User: The target is chloroplastic plastocyanin.

Target sequence: MIAGADDGVASVMRFIEPKVVIHVGESVSFVNNGMGEPHTVTFGAEPANPFPPLGDPTNYTGGQLNSGILPPGVTFTVTFNKAGVYDYICALHDYFGMVGKVVVKD

Starting minibinder: PRRYRIEDARRLQVTDENGNIYMNGGSVKRIEVFEEDGRYYAEWFYYYSPVTKRIEISREVAEELIEEARRQNQ

Advisor: All the structures and binding effects here come from computation rather than measurement.

User: I'm curious whether p.Pro1Arg + p.Glu17Val holds the target more firmly than the starting design.

Advisor: Yes, it is predicted to hold more firmly. Neither binder loop position makes steady contact with the target before or after, so the contacts don't explain the gain. This mutant becomes the parent sequence.

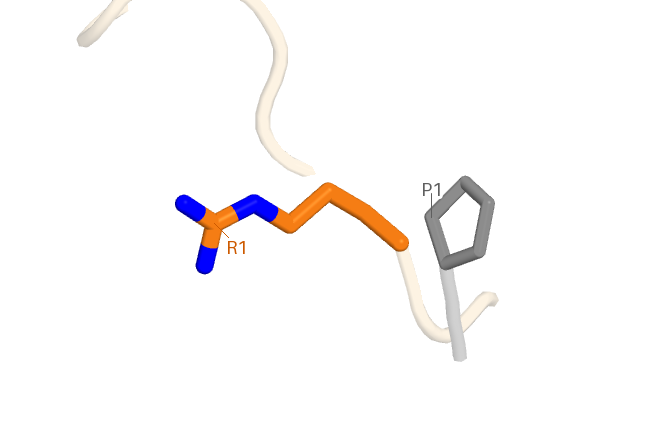
The p.Pro1Arg site, with the old side chain gray and the new one orange; target residues, blue elsewhere, are too distant to appear. In every panel, a dashed line is a polar contact in that particular model; the text follows the consensus of the predictions, so the two can differ.

User: Would ordering p.Asn20Thr give me a better binder than I have now?

Advisor: Yes, a better predicted binder, and it is kept. In the binder's third strand, Asn20 only grazes target Ser29, whereas Thr20 rests against both Ser29 and Val31. Threonine's branched side chain suits strands and may steady this one. Binder Ile21 and Leu65 also gain contact with target Pro18 and Ile16, respectively, though some packing elsewhere is lost.

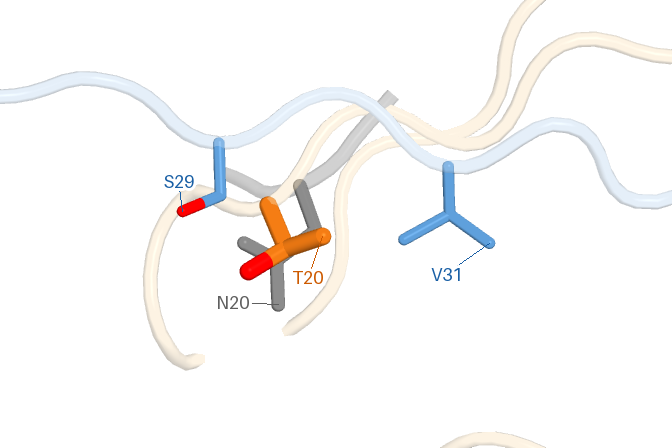
The p.Asn20Thr site with target Ser29 and Val31.

User: After p.Thr20Pro + p.Arg71Gln, does binding go down?

Advisor: Yes, predicted binding drops sharply. Binder Pro20 still meets target Ser29 and Val31, while helix position 71 loses its faint contact with target Met13 and Arg14. Proline may distort the strand that pairs with the target, but neither substitution is tested alone.

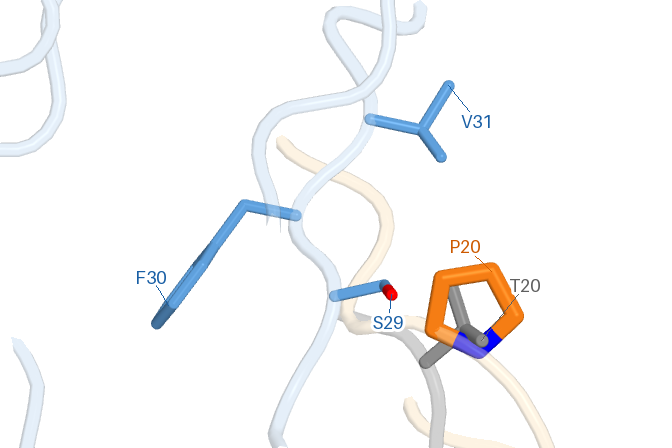
The p.Thr20Pro site with target Ser29, Phe30 and Val31.

User: Does p.Met23Val leave the target bound more firmly than the parent sequence does?

Advisor: No, far less firmly in the model. Binder Met23, in the third strand, reaches target His39, Val41 and Met98. Valine keeps the backbone hydrogen bonds to target Val31 and Asn33 but packs only against His39, suggesting that this largely hydrophobic pocket needs a longer side chain.

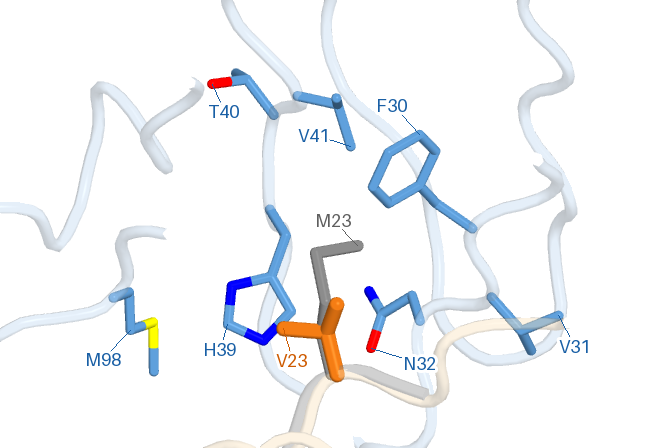
The p.Met23Val site with target residues including His39, Val41 and Met98.

User: Would p.Gly19Met + p.Met23His be a better binder to order?

Advisor: No, it is predicted to be far worse. No reliable binding arrangement emerges, so the new contacts are unknown. Binder Gly19 lies near target Val20, Val28 and Ser29, where methionine might crowd the strand, and polar histidine may suit the pocket around binder position 23 poorly.

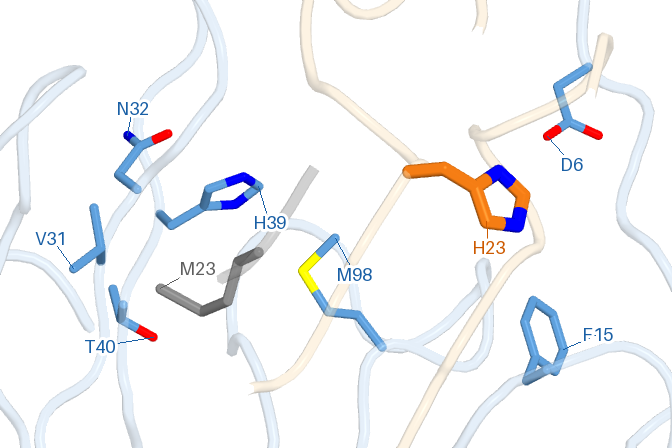
The p.Met23His site, overlaid on the parent's pose, with target residues including Val31, His39 and Met98.

User: Does binding fall with p.Asn24Met + p.Glu68Arg?

Advisor: Yes, computed binding falls steeply, and the binder cannot be placed with confidence. In the parent sequence, loop residue Asn24 bonds through its backbone to target His39, and helix residue Glu68 touches target Arg14. Arginine there could repel Arg14, or methionine could unsettle the loop.

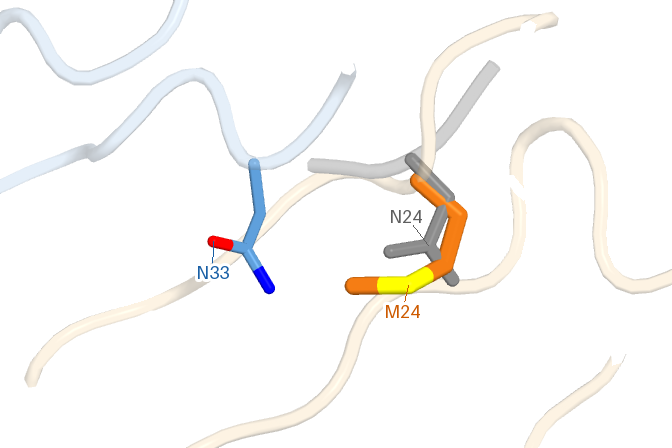
The p.Asn24Met site, overlaid on the parent's pose, with target Asn33.

User: I wonder whether p.Gly25Ser grips the target more firmly.

Advisor: No, the predicted grip is weaker. Binder Gly25 makes a backbone hydrogen bond to target Glu37, which serine replaces with side-chain bonding and packing. The loop may depend on a backbone shape that glycine adopts more easily.

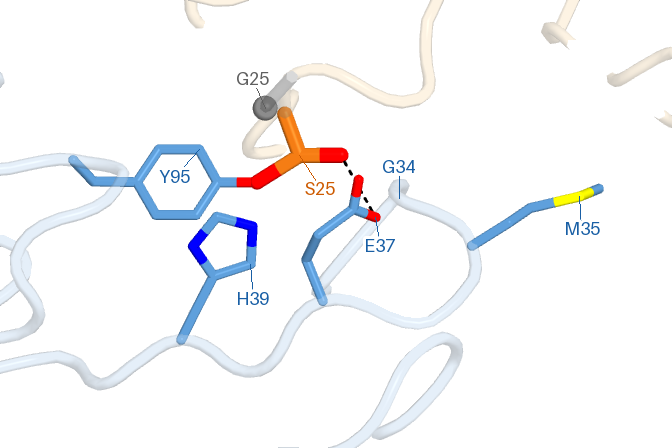
The p.Gly25Ser site with target residues including Met35, Glu37 and His39.

User: Would ordering p.Thr15Val + p.Trp44Phe improve on what I have?

Advisor: Yes, it is expected to bind better, and both substitutions carry forward. In the binder's second strand, Thr15 brushes target Pro18, whereas Val15 makes a nonpolar contact with target Val20. In the fifth strand, Phe44 lies against target Asn33 as tryptophan does, and binder Asn24 and Tyr46 gain hydrogen bonds to Asn33. The smaller ring may make room for these, though either substitution could supply the gain.

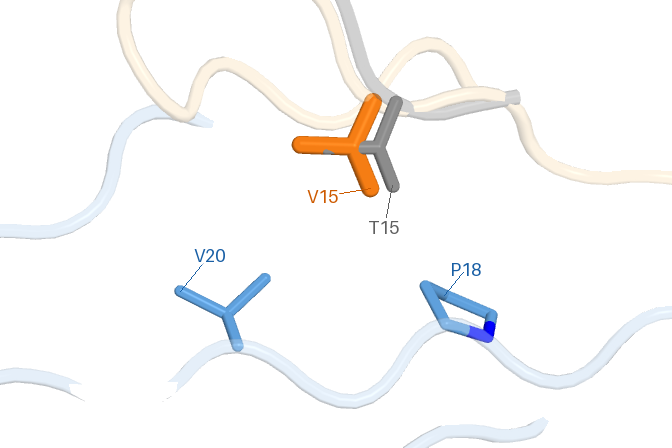
The p.Thr15Val site with target Pro18 and Val20.

User: After p.Tyr22Gln, is binding lower?

Advisor: Yes, modelled binding is lower. Binder Tyr22, in the third strand, spans target Val31 and Asn33, while glutamine retains only Asn33. The broad ring probably covers the nonpolar valine better than an amide can.

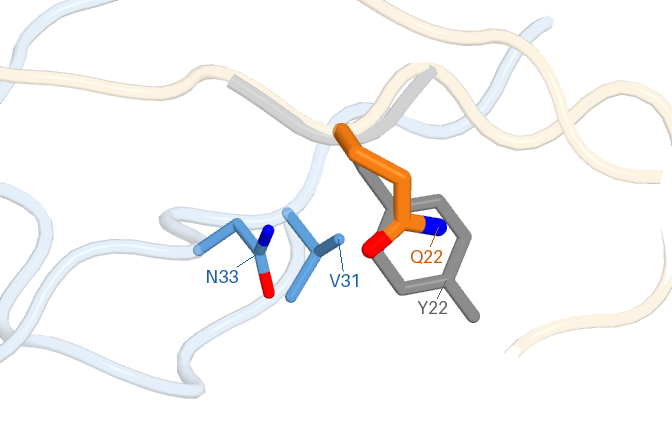
The p.Tyr22Gln site with target Val31 and Asn33.

User: Is the target held more firmly with p.Leu12Met + p.Gly26Pro?

Advisor: Yes, more firmly by prediction, making this the parent sequence. Binder Leu12 touches target Phe15 and Ile16, and methionine keeps only Ile16. In another binder loop, Pro26 trades glycine's backbone hydrogen bond to target Glu37 for packing against Glu37 and Phe96. Proline may also stiffen that loop, but its share of the gain is not isolated.

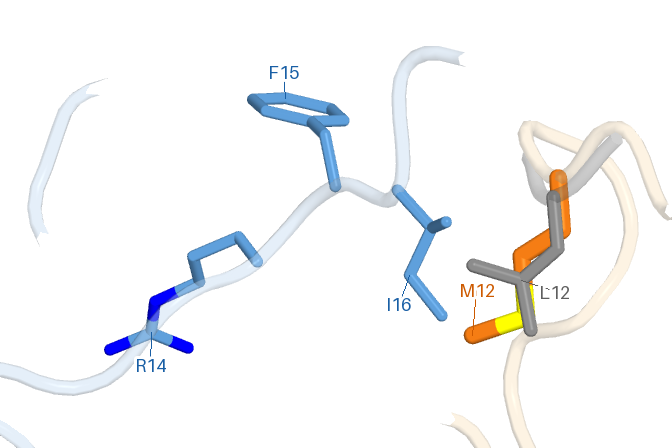
The p.Leu12Met site with target Arg14, Phe15 and Ile16.

User: Would I get a better binder by ordering p.Phe44Tyr?

Advisor: No, a far worse one, as computed. The ring now only skims target Asn33, and binder Tyr46 and Gln13 lose their packing against target Gly34 and Tyr88, respectively. Since the larger tryptophan also packs here, the hydroxyl's placement or polarity is a likelier cause than size alone.

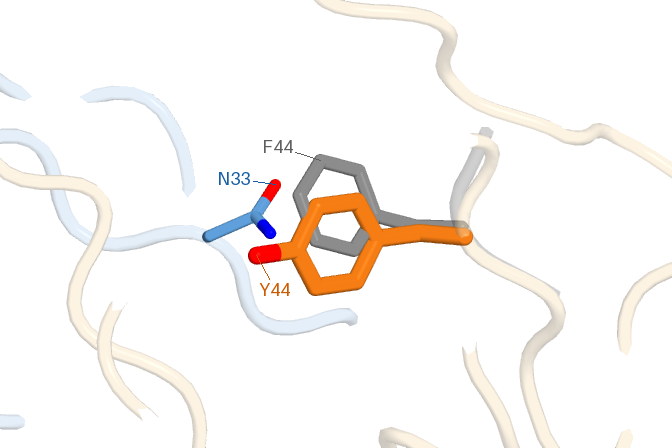
The p.Phe44Tyr site with target Asn33.

User: Does p.Tyr22Glu + p.Ser49Thr bring binding down?

Advisor: Yes, predicted binding is much weaker. Binder Glu22 still touches target Val31 and Asn33, but puts a charge beside the valine, which may be costly. Binder loop position 49 also loses its light contact with target Met35. The result fits a preference for the ring at 22 without isolating it.

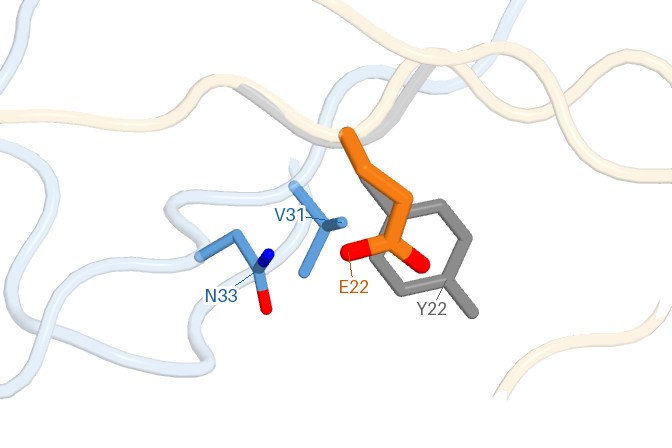
The p.Tyr22Glu site with target Val31 and Asn33.

User: I'm curious whether p.Phe44Tyr + p.Glu67Asp binds more firmly than the parent sequence.

Advisor: No, much less firmly in the prediction. Binder Tyr44 does pack against target Asn33 here, but binder Gln13 loses packing with target Pro18 and Tyr88, and binder Asn24 loses its bond to target His39. Helix position 67 has no steady target contact either way. Tyrosine is the likely cause, given its effect alone.

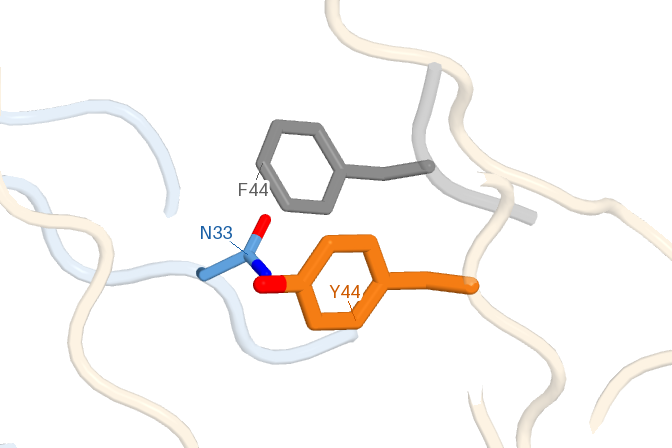
The p.Phe44Tyr site in this double mutant, with target Asn33.

User: Would ordering p.Pro26Leu + p.Leu65Asn get me a better binder?

Advisor: No, a much worse one is predicted, with no dependable bound arrangement. Leucine removes the rigid binder ring that sits against target Glu37 and Phe96. Asparagine replaces a helix leucine that lightly touches target Ile16 and may support the binder's fold. Either could be responsible.

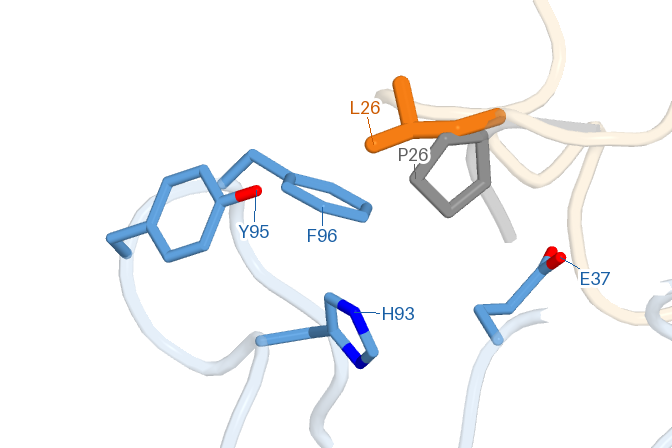
The p.Pro26Leu site, overlaid on the parent's pose, with target Glu37, His93, Tyr95 and Phe96.

User: With p.Met23Gly + p.Glu68Asn, does binding decline?

Advisor: Yes, computed binding declines greatly, and the binder's placement is uncertain. Glycine removes the side chain lodged against target Phe30, Val41 and Met98, whereas binder Glu68 now only grazes target Ile16. An emptied pocket would fit the valine result, though both substitutions may contribute.

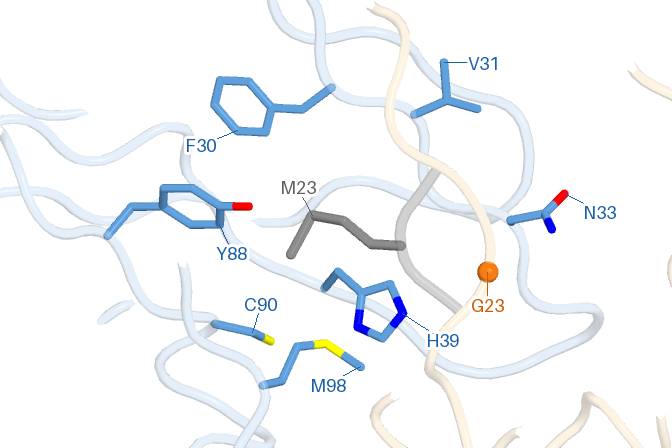
The p.Met23Gly site, overlaid on the parent's pose, with target residues including Phe30, His39 and Met98.

User: Does p.Asn24Tyr + p.Phe44Met give a firmer hold on the target?

Advisor: No, the modelled hold is far weaker. Binder Tyr24 keeps the backbone bond to target His39 but swaps a hydrogen bond to target Asn33 for packing. Binder Met44 scarcely reaches Asn33, and binder Tyr46 loses its bond to that side chain. Disrupting this network plausibly outweighs new contacts with target Phe15 and His39.

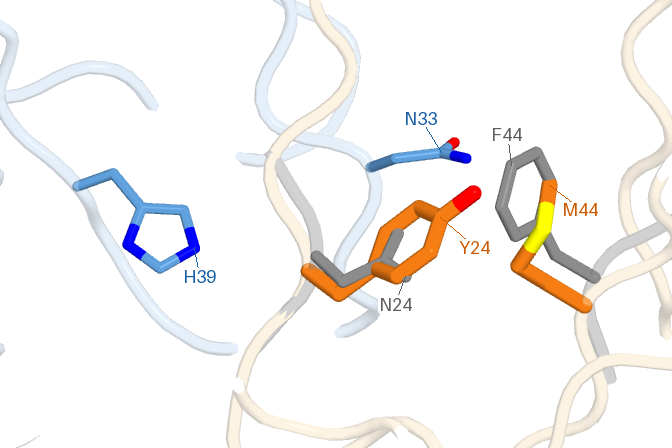
The p.Asn24Tyr + p.Phe44Met sites with target Asn33 and His39.

User: Which design comes out best overall?

Advisor: The one carrying p.Pro1Arg + p.Leu12Met + p.Thr15Val + p.Glu17Val + p.Asn20Thr + p.Gly26Pro + p.Trp44Phe. It is predicted to bind far better than the start, with a confidently modelled interface.

Its sequence: RRRYRIEDARRMQVVDVNGTIYMNGPSVKRIEVFEEDGRYYAEFFYYYSPVTKRIEISREVAEELIEEARRQNQ

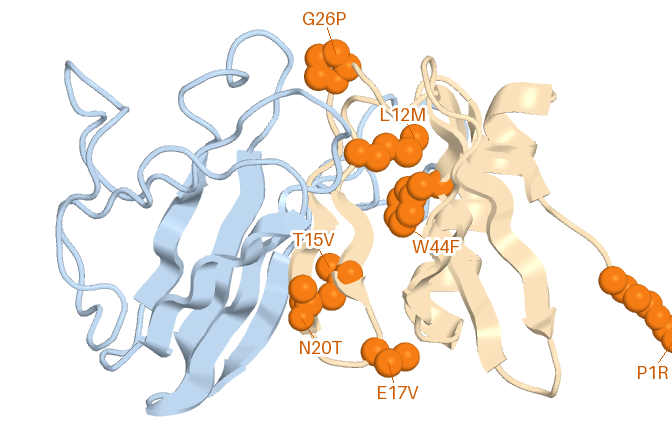
The final complex, with the target pale blue, the binder pale orange and the substituted side chains as orange spheres.

User: What does this target want from a binder?

Advisor: The predictions favor a binder strand whose Ile21 and Met23 pair with the target backbone at Ser29, Val31 and Asn33. Along it, they favor threonine at 20, an aromatic ring at 22 and long, nonpolar methionine at 23. Binder Asn24, Phe44 and Tyr46 surround target Asn33 with hydrogen bonds and ring packing, while a loop of Gly25, Pro26 and Ser27 lies by target Glu37. Binder Arg11 and Gln13 engage target Phe96 and Tyr88, respectively, though neither is varied.

The predictions argue against shortening binder Met23, replacing the ring at 22, serine at 25 and tyrosine at 44. Less certainly, since the evidence comes from double mutants, they also disfavor proline at 20 and replacing Asn24 or Pro26 with a bulky side chain.